Mutations in a minibinder against a Lampropedia hyalina chemoreceptor zinc-binding domain

The binder covered a mostly helical surface formed by segments near the two ends of the target, a chemoreceptor zinc-binding domain-containing protein from Lampropedia hyalina. All structures and outcomes were computed, so they represent predictions rather than measurements.

Target sequence: MAGKAFFLQRMNEHIRYLNRINASLDNEGDFCGSSHTECKLGAWIYGEGSVLIEECGEEAKAIFEKLKVEHQAFHEISHKALEFSSAGDNKAAQLQNTAMHKLSNQLIQLLMKLEDATVHCEAGQ

Starting binder, with two helices and an acidic tail: VQEDGSSEEEEEEALALLKRIFRQLVEITENGTPERAQRAYQSADQQANEILEKFMGDDDDDDA

Co-folded model of the target and the binder:
């Protein structure tokens, strides 16, 4: 069951992930990313969250579905940025990094909206 | 309320501060360059981690 800090903790982990990716792109770290299903947010999205959200109304479901799509896209773009950087294609890596930041901005907004939309149901507990 | 009860009040204050940090991050990154965004993410990370270390006692899973 998610606590009051659940979505804020997921936002913090997301920010940390992004910073680790950027450190790797700057050659200041060795973080290789992770699958969108292996992080705590992903585990919740594809596990307990998918069941609990059904009881939270159509607005919450719509936000959840968009979160699922954007979250997967974020992880995929993070891997592409690392792949281009490793191949020496810094321009392509920067294009992916720009898209990654735009998705991250949307993800944080979606998490805030989902927190608000679920205050009344178990998924926001 | 006791001094031990302060952890609930401190947690609520920490939650409010975290929400403000992330809201500000969204505002900064909405129209920013990758470089501005990167700096904003680093700042938010530091602030959020300081709060989490003090009040949430971030679990042992940090090493995972």
């Amino acid at each position: 069951m998610a606590g009051k800090a659940f979505f804020l903790q997921r936002m913090n982990e997301h920010i940390r992930y992004l910073n680790r990716i950027n450190a790797s792109l700057d050659n200041e770290g060795d973080f290789c990313g992770s699958s969108h299903t292996e992080c705590k947010l992903g585990a919740w999205i594809y596990g307990e969250g998918s069941v609990l959200i059904e009881e939270c109304g159509e607005e919450a479901k719509a936000i959840f579905e968009k979160l699922k799509v954007e979250h997967q896209a974020f992880h995929e773009i993070s891997h592409k940025a690392l792949e281009f950087s490793s191949a020496g294609d810094n321009k392509a890596a920067q294009l992916q990094n720009t898209a990654m930041h735009k998705l991250s901005n949307q993800l944080i907004q979606l998490l805030m909206k989902l927190e608000d939309a679920t205050v009344h149901c178990e998924a926001g507990q | 309320v006791q001094e031990d009860g302060s952890s609930e009040e401190e947690e609520e204050e920490a939650l409010a501060l975290l929400k403000r940090i992330f809201r500000q991050l969204v505002e900064i990154t909405e129209n920013g360059t990758p470089e501005r965004a990167q700096r904003a993410y680093q700042s938010a990370d530091q602030q959020a981690n300081e709060i989490l270390e003090k009040f949430m006692g971030d679990d042992d899973d940090d090493d995972a």

Each design was made from the best so far, called the working design, and compared with it. Residues belong to the binder unless labelled as the target's.

The first design, T29->S, changed a first-helix threonine that hydrogen-bonded to target N105. It was predicted to come out ahead and became the working design. Serine hardly reached target N105, but V26 now rested against that residue and Y41 hydrogen-bonded to it. Removing a methyl group may have let these neighbours settle differently.

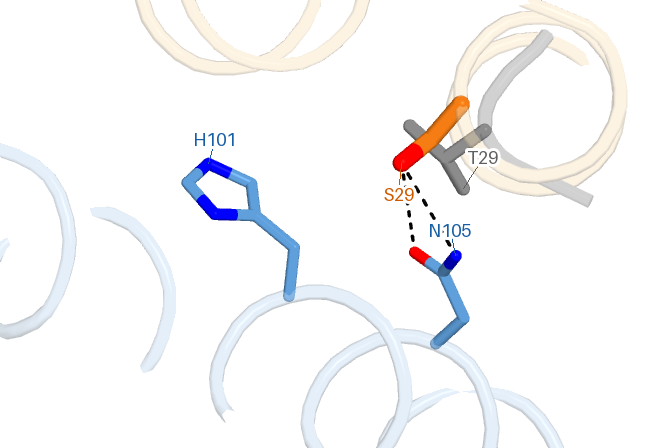
T29->S beside target H101 and N105, with the old side chain gray, the new one orange and target residues blue. Each close-up shows one of several predicted models, with close polar atoms joined by dashes; some don't hold up in repeat predictions, and the text doesn't count them.

E30->K and M56->H replaced a first-helix glutamate touching target N105 and hydrogen-bonded to target Q109, and a second-helix methionine touching target A2. Predicted binding was impaired. Lysine only grazed the glutamate's partners and histidine found no stable contact, so either could have been responsible.

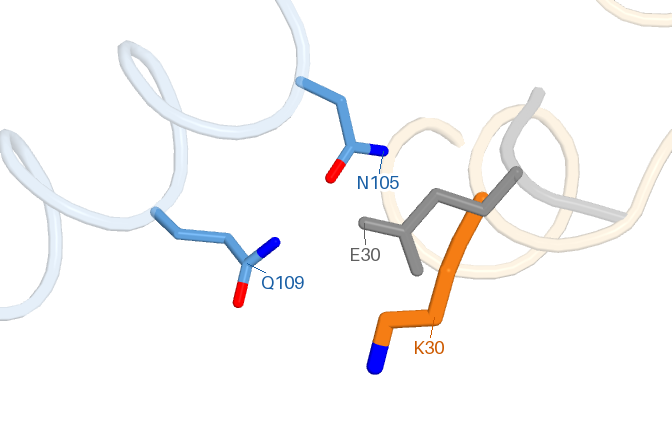
E30->K with target N105 and Q109.

E30->N and M56->F altered the same contacts. With these in place, the binder was expected to bind better, and both were carried forward. Asparagine hydrogen-bonded to target N105, while phenylalanine lay against target A5. An amide pairing and a larger nonpolar contact were both plausible contributors.

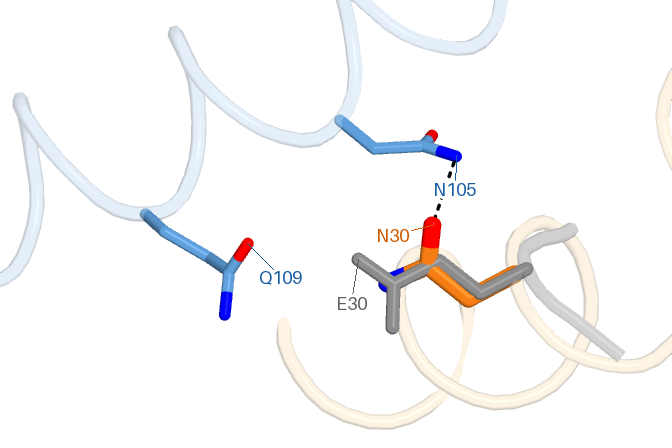
E30->N with target N105 and Q109.

N30->S and Y41->Q changed that asparagine and a second-helix tyrosine, which contacted target I15, L18, H101 and I108 and hydrogen-bonded to target N19, S104 and N105. The model placed this design behind. Serine kept the bond to target N105, but glutamine lost much of the ring's packing, the likelier cause.

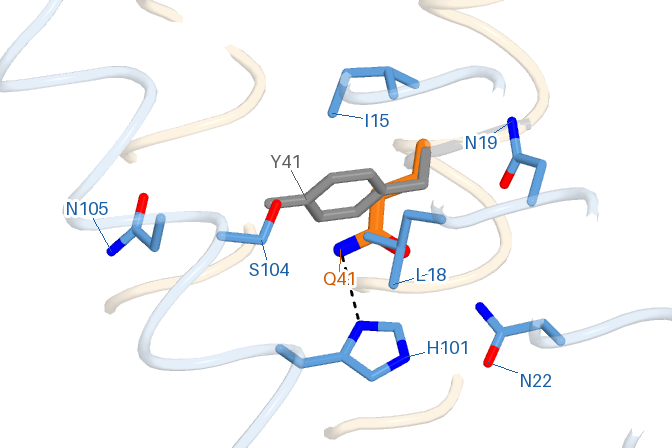
Y41->Q with target I15, L18, N19, H101, S104 and N105.

F22->E and A48->S replaced a first-helix phenylalanine nestled among target L8, M11, N12, I15 and M112, and a second-helix alanine grazing target N12. Computed binding was severely impaired. Serine touched target N12, while glutamate retained only target M11. Placing a charge in this largely nonpolar patch was probably costly.

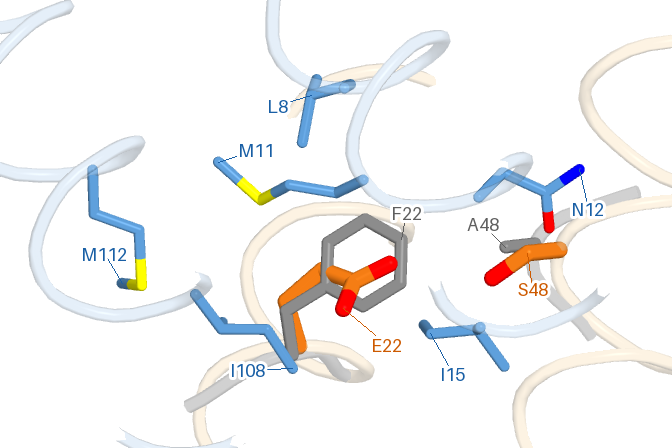
F22->E and A48->S with target L8, M11, N12, I15 and M112.

N30->E and D63->S changed the asparagine bonded to target N105 and a tail aspartate with no consistent partner. Expected binding was about the same, and neither was kept. Glutamate recovered its bond to target Q109, and serine remained free. This hinted that F56 had mattered more than N30 in the earlier gain.

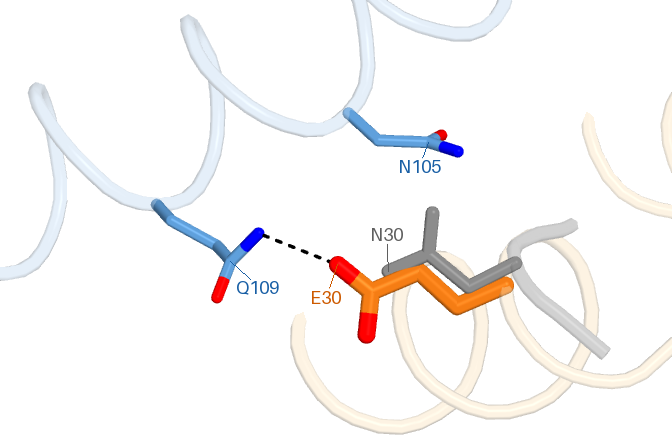
N30->E with target N105 and Q109.

F22->W enlarged the ring in the patch around target M11. The prediction put it far behind the working design. Tryptophan lost target L8 and M112, and several contacts with target N105 disappeared. The ring may have been too bulky to sit without shifting the helix.

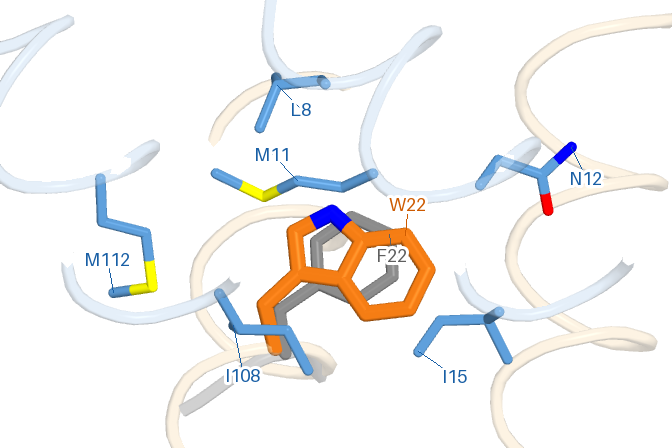
F22->W with target L8, M11, N12, I15 and M112.

L15->F and N30->Y replaced a first-helix leucine against target K4, A5 and L8, and the asparagine bonded to target N105. Modelled binding was weakened. Phenylalanine lost target A5 and tyrosine scarcely reached target N105, suggesting a poor fit for at least one ring.

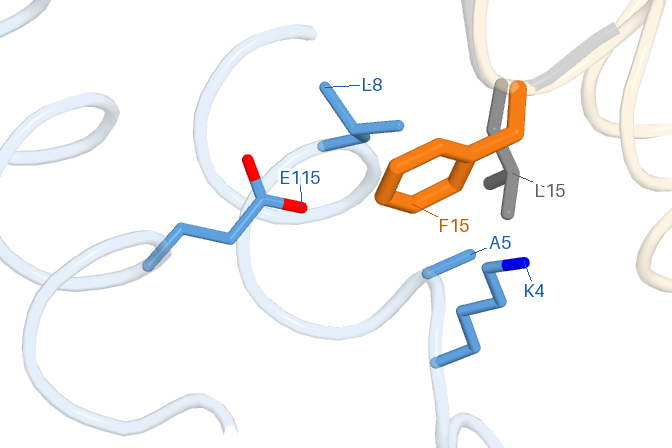
L15->F with target K4, A5 and L8.

Q38->Y and Q42->H altered second-helix glutamines, the first touching target N22 and hydrogen-bonded to target D26, the second skimming target N19. This binder was expected to bind less well. Histidine met target N19, but tyrosine lost the bond to target D26, a possible reason for the decline.

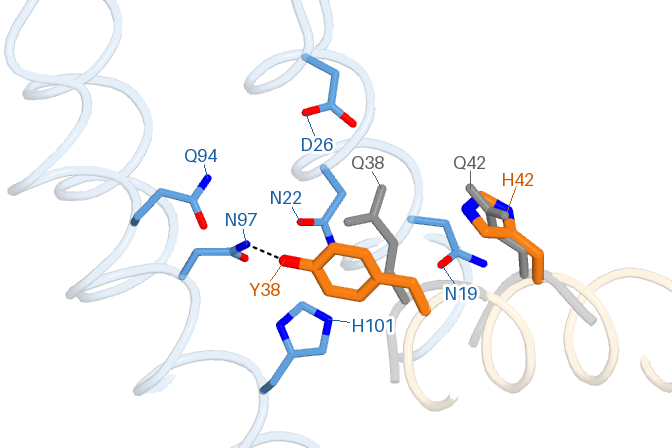
Q38->Y and Q42->H with target N19, N22, D26 and H101.

F22->M replaced the ring lying between target L8 and M112. It came out level in the prediction and was not adopted. Methionine contacted only target M11 and I15, but the bonds to target N105 survived. A flexible nonpolar chain apparently fitted without disturbing its surroundings.

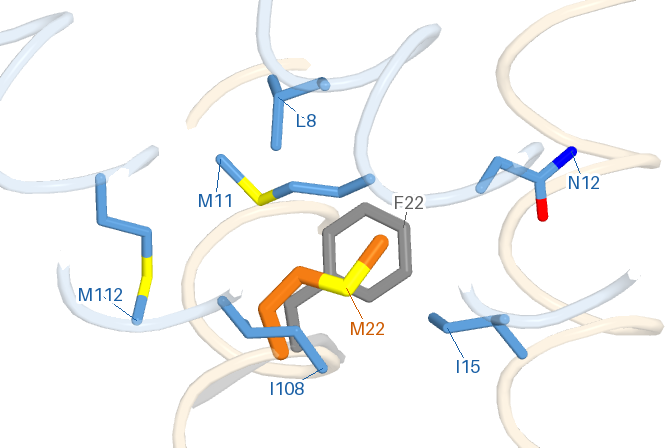
F22->M with target L8, M11, I15 and M112.

V26->A shortened a first-helix valine that touched target N105, I108 and Q109. Predicted binding fell sharply. Alanine reached only target N105, and S29, N30 and Y41 each lost hydrogen bonding to that residue. Valine probably both filled space and held this polar network in position.

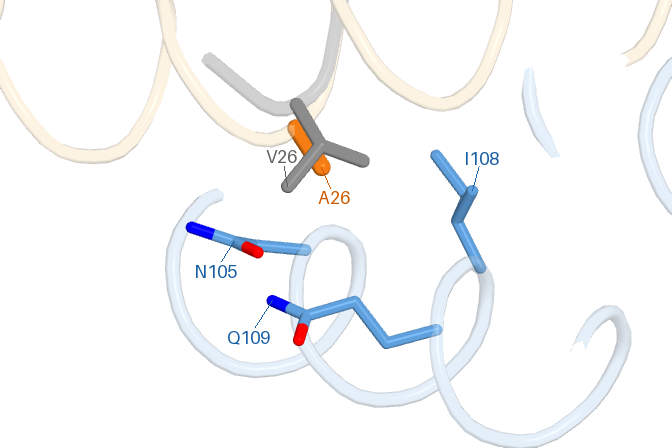
V26->A with target N105, I108 and Q109.

L52->K and D59->N changed a second-helix leucine against target Q9 and N12, and a tail aspartate salt-bridged to target K40. With both in place, the binder was expected to bind far worse. Lysine sat near the similarly positive target R16, and asparagine made no lasting contact. Repulsion and the lost bridge could each have contributed.

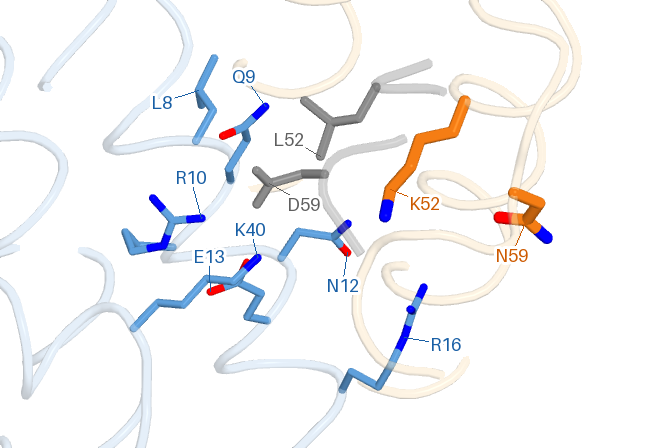
L52->K and D59->N with target Q9, N12, R16 and K40.

L15->F and R23->D replaced the leucine against target K4, A5 and L8, and a first-helix arginine touching target M112. The design was predicted to fall behind. Both new residues kept those partners, so their contacts offered little explanation, although phenylalanine at 15 had now accompanied two declines.

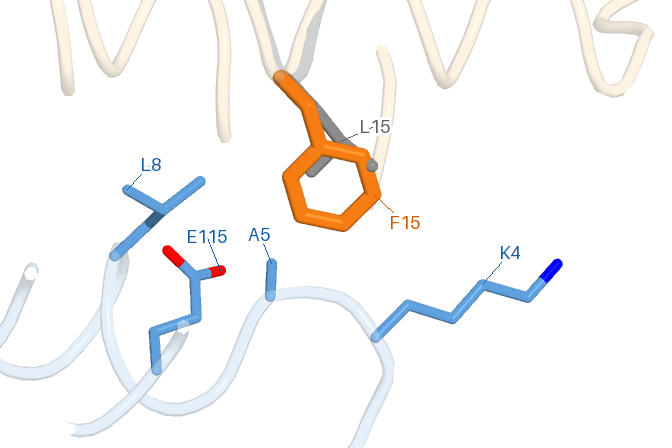
L15->F with target K4, A5 and L8.

A48->I and D59->A altered the alanine grazing target N12 and the aspartate paired with target K40. Computed binding was greatly reduced. Isoleucine pressed against target N12, while the tail's salt bridge vanished. The shared loss with D59->N implicated the aspartate, but crowding at 48 could not be excluded.

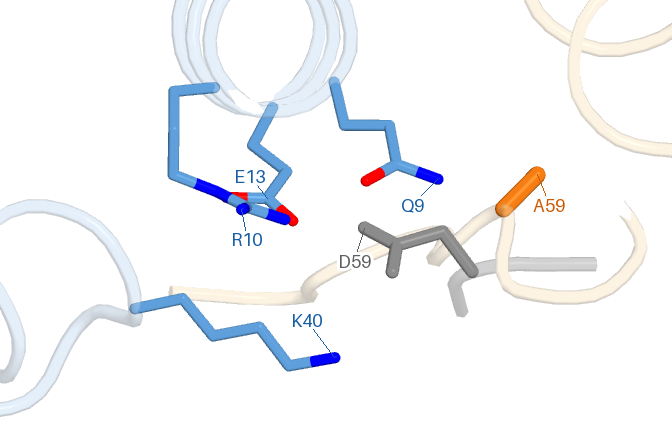
D59->A with target Q9, R10, E13 and K40.

N49->Q and F56->W changed a second-helix asparagine hydrogen-bonded to target N12 and R16, and the phenylalanine on target A5. Expected binding was essentially unchanged, and the working design stayed. Tryptophan kept target A5, while glutamine hardly met either partner. A new bond from D45 to target N12 may have compensated.

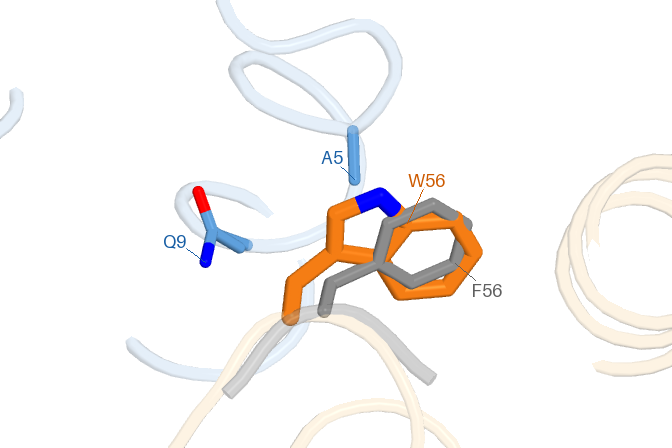
F56->W with target A5 and Q9.

K19->R and N49->S replaced a first-helix lysine that touched target L8 and salt-bridged to target E115, and the asparagine bonded to target N12 and R16. The model placed this design ahead, and both mutations were retained. The partners were unchanged, leaving the gain unexplained, though arginine's broad charged group might have suited the glutamate better.

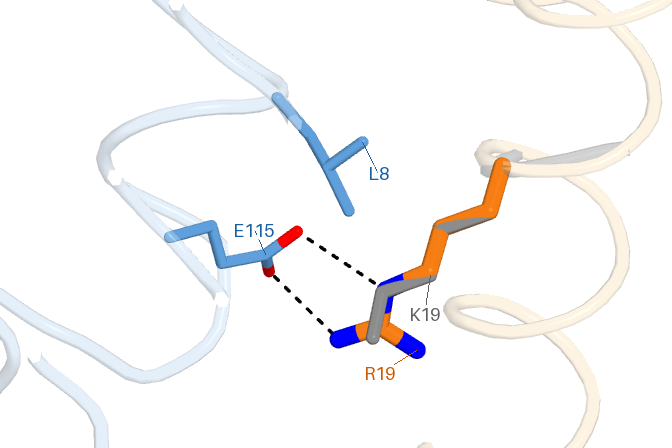
K19->R with target L8 and E115.

F22->I and Y41->R replaced the aromatic residues on either side of target I15. Predicted binding was impaired. Isoleucine retained only target M11 and M112. Arginine hydrogen-bonded to target N19 and H101 but lost target S104, N105 and I108. Either substitution may have fitted the surface less fully.

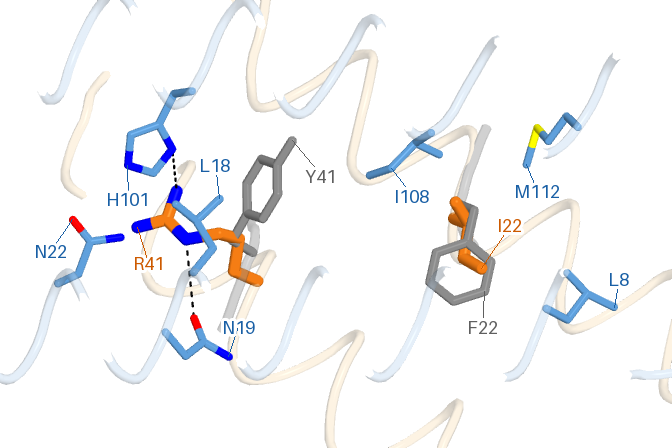
F22->I and Y41->R with target L8, L18, N19, H101, I108 and M112.

L15->K and D61->S changed the leucine against target K4, A5 and L8, and a tail aspartate without a regular partner. The binder was expected to bind about equally, and neither was kept. Serine stayed free, while lysine touched target L8 and hydrogen-bonded to the backbone of target K4, perhaps offsetting lost contacts nearby.

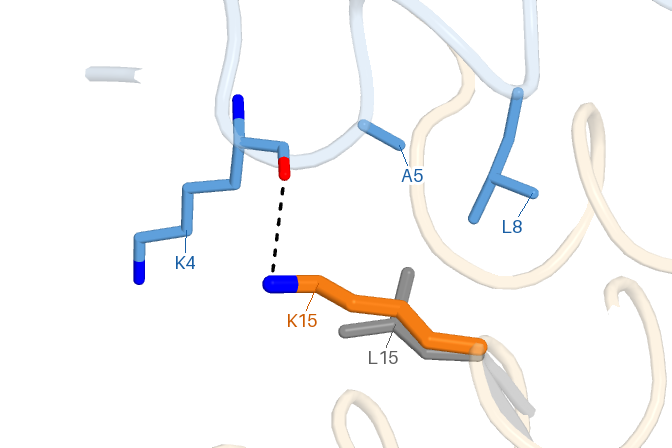
L15->K with target K4, A5 and L8.

The best design carried K19->R, T29->S, E30->N, N49->S and M56->F. It was predicted to bind far better than the starting binder, with a confidently modelled interface.

Final sequence: VQEDGSSEEEEEEALALLRRIFRQLVEISNNGTPERAQRAYQSADQQASEILEKFFGDDDDDDA

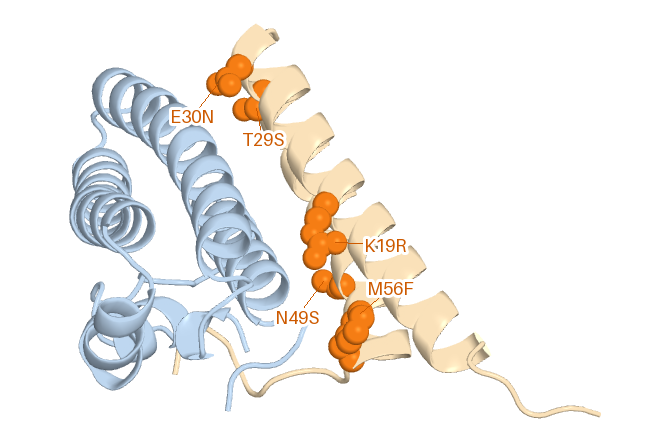
The final complex, with the target pale blue, the binder pale orange and side chains that differ from the start shown as orange spheres.

Overall, the predictions favored a closely fitted nonpolar core: phenylalanine or methionine at 22 against target M11 and I15, valine at 26 against target I108, and tyrosine at 41 spanning target I15 to N105. Around it they favored serine at 29 and asparagine or glutamate at 30 near target N105, and an aromatic residue at 56 on target A5. R19 with S49, Q38 by target D26, L52 by target N12 and D59 by target K40 were also favored, although these were only examined in paired mutations.

The clearest changes to avoid were tryptophan at 22 and alanine at 26. On paired evidence, the predictions also disfavored a negative charge at 22, phenylalanine at 15, replacing Y41, adding positive charge beside target R16 and removing the charge at 59.